# Designing an antibody Fv against a DUF3768 protein

The starting design is an antibody Fv that sits across strands, short helices and a loop of its target, a DUF3768 domain-containing protein from Alphaproteobacteria.

Target: MTDQTIRIAQLNDLCRAGRDPTARIVITSTCLAALADGADRLAEIAAQAEVLAAVRHYSFRPEDGAERSRGEFTIRRQQVRFVIDYYDASLEWGSENPADPSVTTRVLTIMLPQDD

Starting design: VH: QVQLVESGGGVVQPGRSLRLSCAASGFRFVVSAMHWVRQAPGKGLEWVAVINGVSDATYSVDSVKGRFTISRDNSKNTLFLQMNSLRAEDTAVYYCAKAVGVLSPKSGMGVWGQGTTVTVSS VL: QSVLTQPPSVSAAPGQKVTISCSGSSSNIGSYGVSWYQQLPGTAPKLLIYDNNKRPSGIPDRFSGSKSGTSTTLGITGLQTGDEADYYCGTAVGSNSIMVFGGGTKLTVL

Every structure and outcome here is computed; binding was never measured. Binder residues are marked HC (heavy chain) or LC (light chain) and numbered sequentially along each chain.

On the strands, HC R28 pairs with target D85, while HC V31, V54, V102 and L103 supply nonpolar contacts. HC N74 and S75 meet target D115 and Q114. In the loop, target E92 lies among HC V100 and LC Y50, D51 and K54. Each trial alters the best design so far, called the working design, and is compared with it.

## Trial 1

Problem: HC V54 rests against target V26, and both it and HC S55 hydrogen-bond to target S29 through their backbones. What does HC V54T/S55Q do?

Solution: It scores far below the working design, with no reliable placement on the target. Polar threonine may weaken the nonpolar contact, or glutamine may crowd the turn.

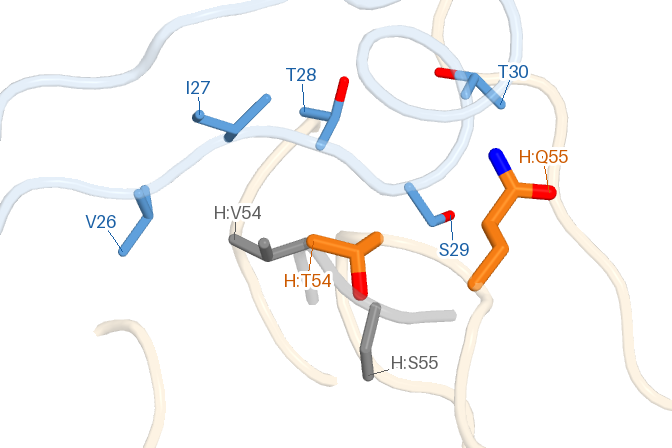
HC V54T/S55Q overlaid on the earlier pose near target V26 and S29, with old side chains gray, new ones orange and target residues blue. In every panel, a dashed line is a polar contact in that particular model; the discussion ignores those that don't recur across predictions.

## Trial 2

Problem: HC V100 lies against target E92. How does HC V100I fare?

Solution: It is expected to enhance affinity and is kept. Isoleucine touches both target E92 and W93, so its extra carbon probably helps by reaching the aromatic ring. The gain comes despite losing the HC S55 hydrogen bond.

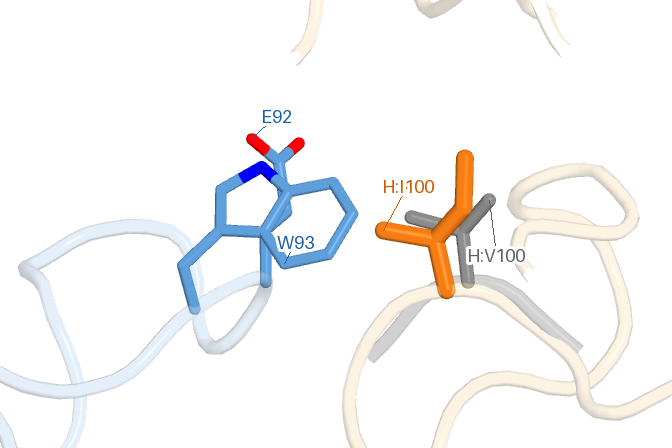
HC V100I beside target E92 and W93.

## Trial 3

Problem: HC V30 now contacts target T28 and D115, and LC P56 contacts target W93. What follows from HC V30I/LC P56I?

Solution: By the model, binding is far less likely, and no dependable complex emerges. Space around HC V30 may be tight, or proline's ring may suit the tryptophan better.

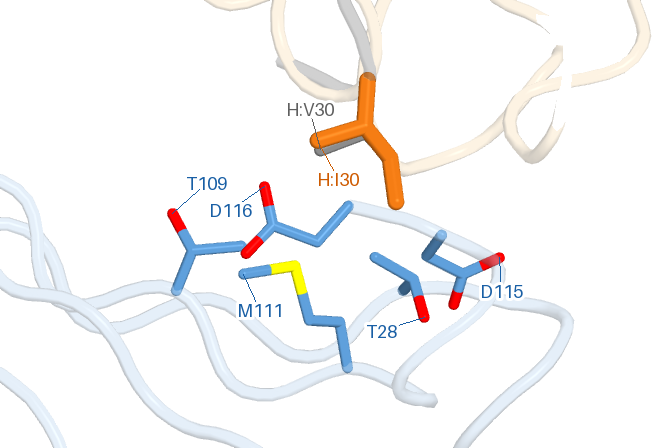
HC V30I overlaid on the earlier pose near target T28 and D115.

## Trial 4

Problem: HC R28 packs against target V83 and D85 and forms salt bridges with target D85 and D116. HC V30 meets target T28 and D115, and LC P56 meets target W93. What about HC R28P/HC V30Y/LC P56F?

Solution: The variant scores far below the working design and cannot be placed reliably. Proline cannot form salt bridges, and the new aromatic rings may be too bulky.

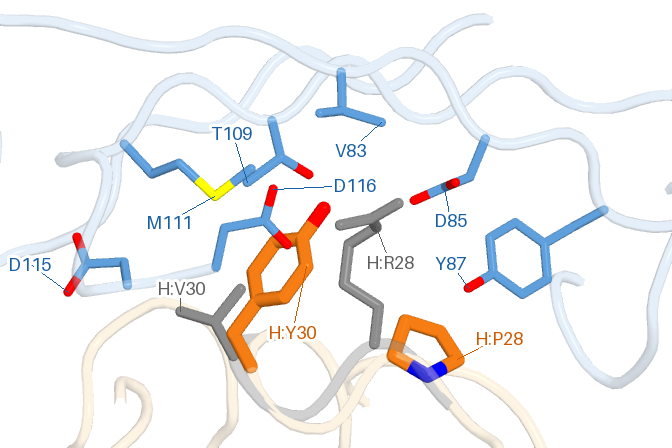
HC R28P/V30Y overlaid on the earlier pose near target D85, D115 and D116.

## Trial 5

Problem: HC D56 grazes target S29, while HC L103 covers target R24, V26 and V107. What is the effect of HC D56M/L103Y?

Solution: The pair is expected to reduce affinity sharply, and its pose is uncertain. Tyrosine may be too large for leucine's site, though neither change is tested alone.

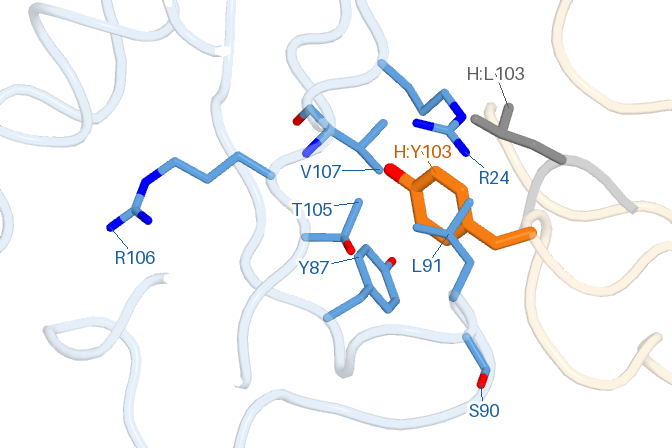
HC L103Y overlaid on the earlier pose near target R24 and V107.

## Trial 6

Problem: HC R28 pairs with target D85 and D116, and HC G101 shares a backbone hydrogen bond with target E92. How does HC R28D/G101D compare?

Solution: It scores far below the working design, without a trustworthy pose. Both changes put negative charge near acidic target residues, making repulsion a plausible cause.

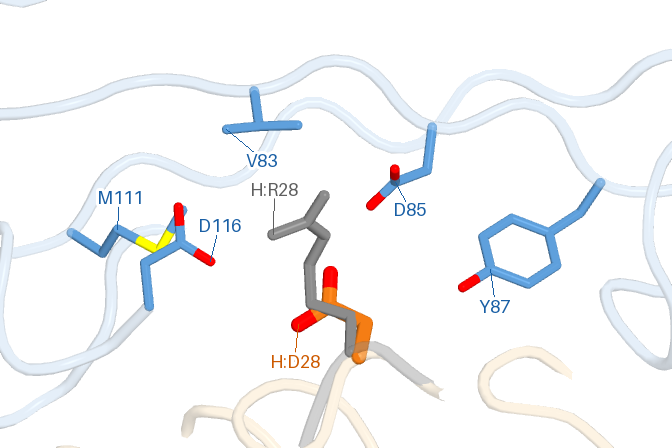
HC R28D overlaid on the earlier pose near target D85 and D116.

## Trial 7

Problem: HC R28N/V30K removes the charge facing target D85 and D116 and adds one where valine touches target T28 and D115. What happens?

Solution: The model finds binding far less likely and settles on no clear arrangement. A nearby lysine apparently cannot stand in for the arginine, or is itself a poor fit.

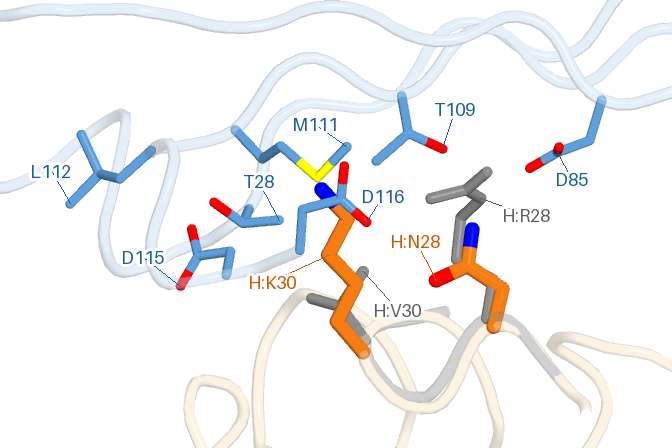
HC R28N/V30K overlaid on the earlier pose near target D85, D115 and D116.

## Trial 8

Problem: HC D56 brushes target S29, and HC S107 has no steady partner on the target. What does HC D56L/S107K do?

Solution: It scores above the working design, and both changes carry forward. HC K107 hydrogen-bonds to the backbone of target S90 and lies along target E92, forming a salt bridge. HC L56 only skims target S29 and T30, and HC S55 regains its hydrogen bond. Lysine's reach probably helps, although removing an aspartate near this acidic target may also contribute.

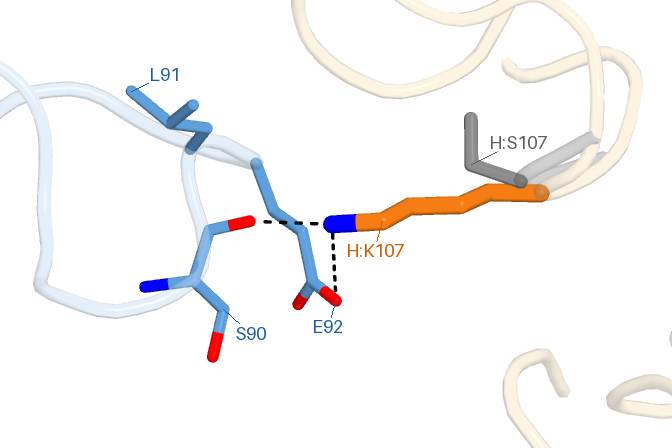
HC S107K beside target S90, L91 and E92.

## Trial 9

Problem: HC V31 touches target T109, and HC S32 makes no lasting contact. HC V102 sits against target Y87 and L91, with a backbone hydrogen bond to the latter. How does HC V31I/S32H/V102P fare?

Solution: The set is expected to enhance affinity and joins the working design. HC I31 adds contact with target Y87, which HC H32 touches lightly. HC P102 keeps valine's packing but, lacking a backbone NH, loses the hydrogen bond; LC P56 also leaves target W93. Fuller cover of the tyrosine and a stiffer loop may outweigh those losses.

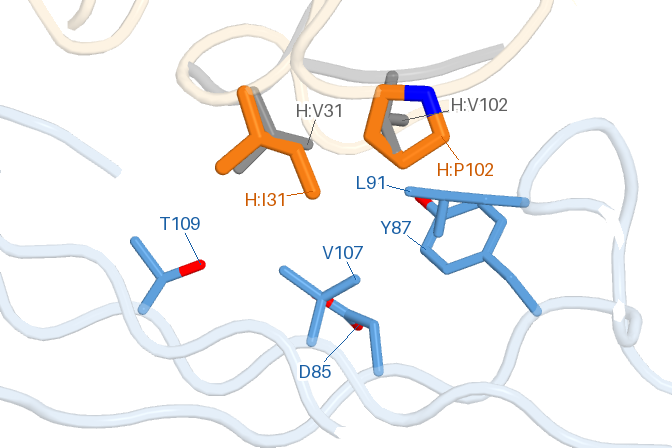
HC V31I/V102P beside target Y87, L91 and T109.

## Trial 10

Problem: HC R28 still rests on target V83 and pairs with target D85 and D116. What does HC R28D do alone?

Solution: It scores far below the working design, and no credible pose remains. This time the loss belongs to one position, probably because repulsion between carboxylates replaces the salt bridges.

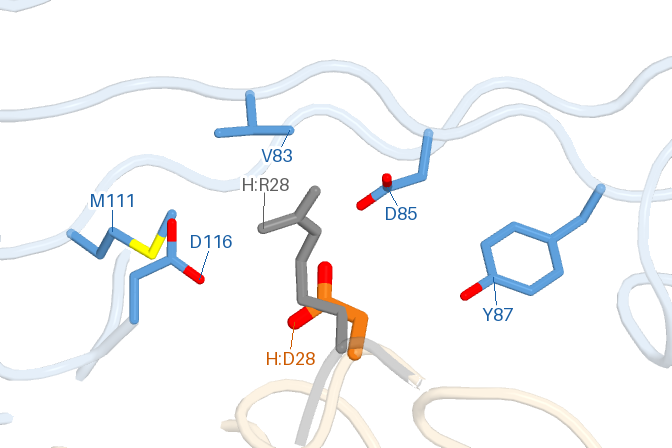
HC R28D overlaid on the earlier pose near target V83, D85 and D116.

## Trial 11

Problem: HC S55 grazes target S29, and HC P102 lies against target Y87 and L91. What follows from HC S55V/P102I?

Solution: Binding becomes far less likely, by the model, and the placement is too uncertain to read contacts. Losing proline's constraint on the loop is one possible cause, though HC S55V may share the blame.

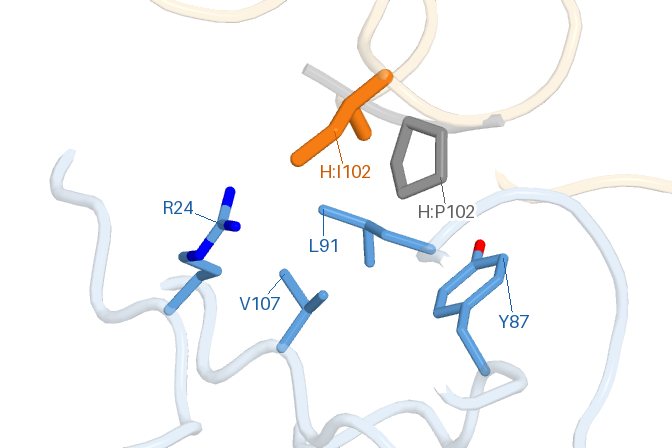
HC P102I overlaid on the earlier pose near target Y87 and L91.

## Trial 12

Problem: HC L56 skims target S29 and T30, while HC P102 contacts target Y87 and L91. How does HC L56I/P102V compare?

Solution: It is expected to reduce affinity greatly. HC I56 brushes only target S29. HC V102 recovers the backbone bond to target L91 but stops packing against it. HC I100 also loses target W93, and HC G101 loses its bond to target E92, suggesting that proline holds its neighbours in position.

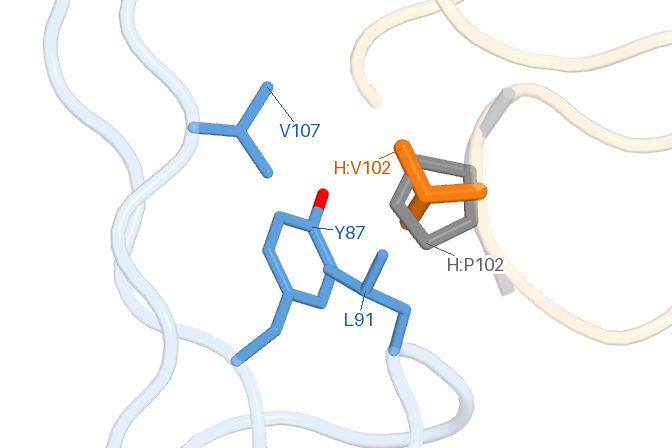
HC P102V beside target Y87 and L91.

## Trial 13

Problem: HC S55 lightly touches target S29, and HC L103 presses on target R24 and V26. What is the effect of HC S55T/L103V?

Solution: The variant scores below the working design. Threonine keeps the light contact, but HC V103 hardly reaches target R24 and V26, and HC K107 loses its packing and salt bridge with target E92. Valine may be too short here.

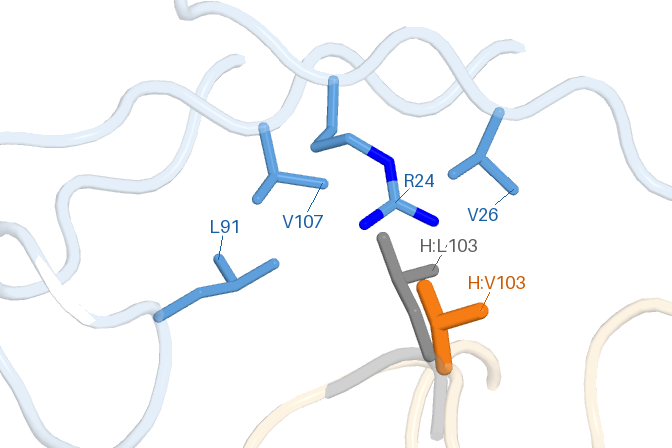
HC L103V beside target R24 and V26.

## Trial 14

Problem: With HC S55 just brushing target S29, what does HC S55T do alone?

Solution: It scores about level with the working design and is not adopted. Threonine makes the same glancing contact. This points to HC L103V as the likely cause of the loss in trial 13.

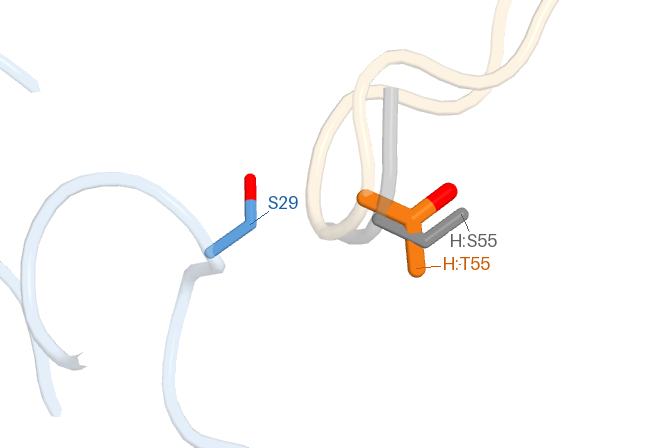
HC S55T beside target S29.

## Trial 15

Problem: HC H32 grazes target Y87, HC I100 covers target E92 and W93, and HC P102 meets target Y87 and L91. What about HC H32S/I100V/P102L?

Solution: By the model, it is far less likely to bind. HC S32 has no steady contact, HC V100 only skims its partners, and HC L102 trades target L91 for V107. HC G101 and K107 lose their hydrogen bonds to the target loop. The changes together seem to loosen the hold on that loop.

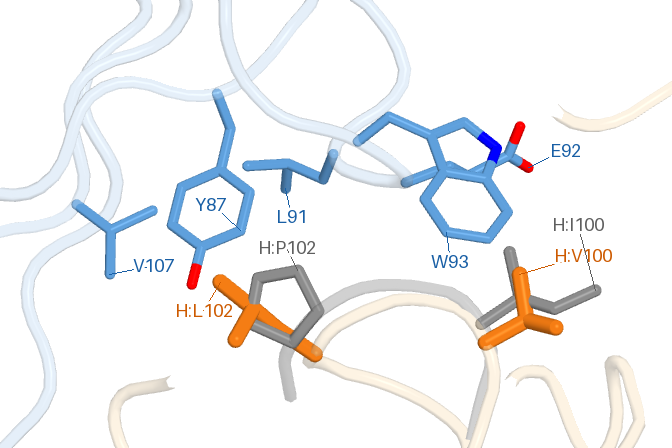
HC I100V/P102L beside target Y87, L91, E92 and W93.

## Trial 16

Problem: Neither HC M34 nor HC N52 contacts the target steadily. How does HC M34L/N52E fare?

Solution: It scores above the working design and is kept. Neither new residue makes steady contact either, and HC K107 loses its packing and salt bridge with target E92. The contacts do not explain this gain.

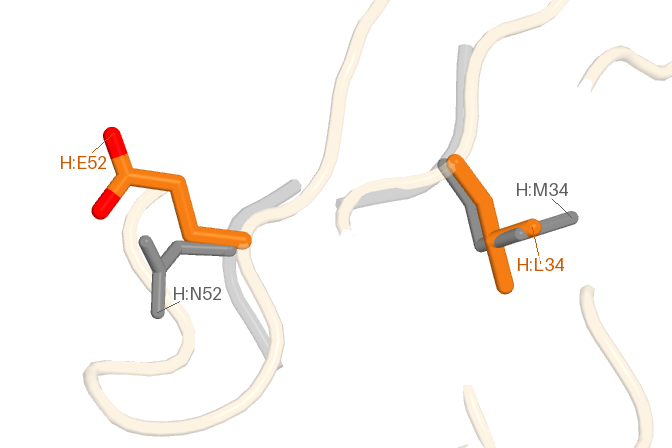
HC M34L/N52E, with no target residue close enough to draw.

## Trial 17

Problem: HC I31 contacts target Y87 and T109, HC S55 grazes target S29, and HC L103 covers target R24 and V26. What follows from HC I31A/S55G/L103V?

Solution: These changes are expected to reduce affinity substantially. HC A31 loses target Y87 and scarcely reaches target T109, while HC G55 and V103 make only faint contacts. The shorter side chains probably leave the strands poorly covered.

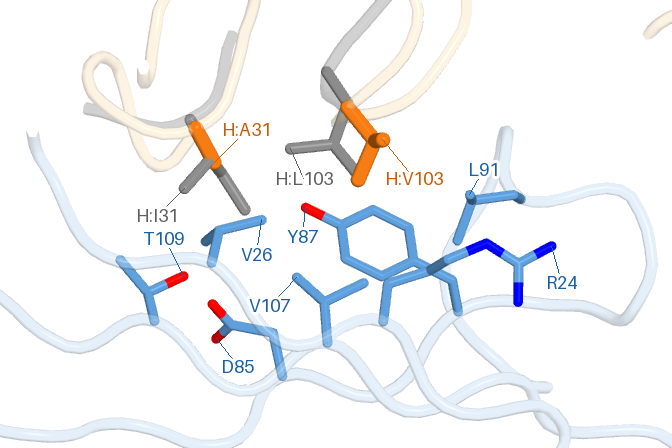
HC I31A/L103V beside target R24, V26, Y87 and T109.

## The final design and what the target wants

The best design comes from trial 16 and scores far above the start, with a confidently predicted interface. It carries HC V31I/S32H/M34L/N52E/D56L/V100I/V102P/S107K.

Final design: VH: QVQLVESGGGVVQPGRSLRLSCAASGFRFVIHALHWVRQAPGKGLEWVAVIEGVSLATYSVDSVKGRFTISRDNSKNTLFLQMNSLRAEDTAVYYCAKAIGPLSPKKGMGVWGQGTTVTVSS VL: QSVLTQPPSVSAAPGQKVTISCSGSSSNIGSYGVSWYQQLPGTAPKLLIYDNNKRPSGIPDRFSGSKSGTSTTLGITGLQTGDEADYYCGTAVGSNSIMVFGGGTKLTVL

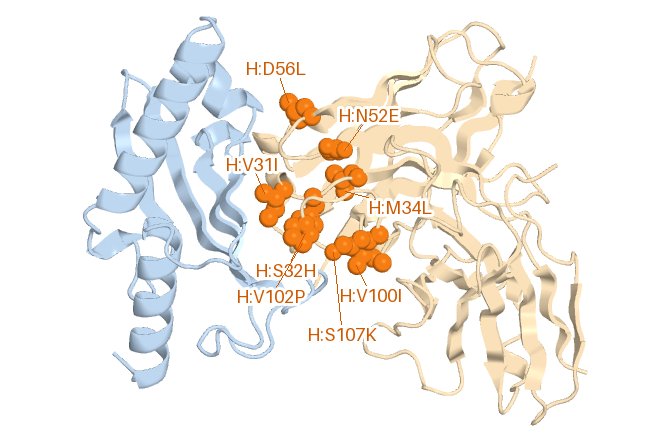
The final complex, with the target pale blue, the binder pale orange and side chains that differ from the start as orange spheres.

The predictions favor arginine at HC 28, facing target D85 and D116, and isoleucine at HC 100, reaching target E92 and W93. Single changes support both.

Combined changes suggest that the strands want closely fitted nonpolar side chains: HC I31 on target Y87 and T109, HC V54 on target V26, and HC L103 on target R24 and V26. Along the target loop, the predictions favor a rigid HC P102 against target Y87 and L91, and a long HC K107 bonding to the backbone of target S90 and L91; its salt bridge appears dispensable. HC G101, LC Y50 and LC K54 hold target E92, while LC L47, Y50 and P56 surround target W93 in the final model.

The clearest thing to avoid is negative charge at HC 28. Variants that replace HC P102, shorten or enlarge HC L103, enlarge HC V30 or replace LC P56 also score below the working design, though always alongside other changes. HC 55, at the edge of the interface, accepts either serine or threonine.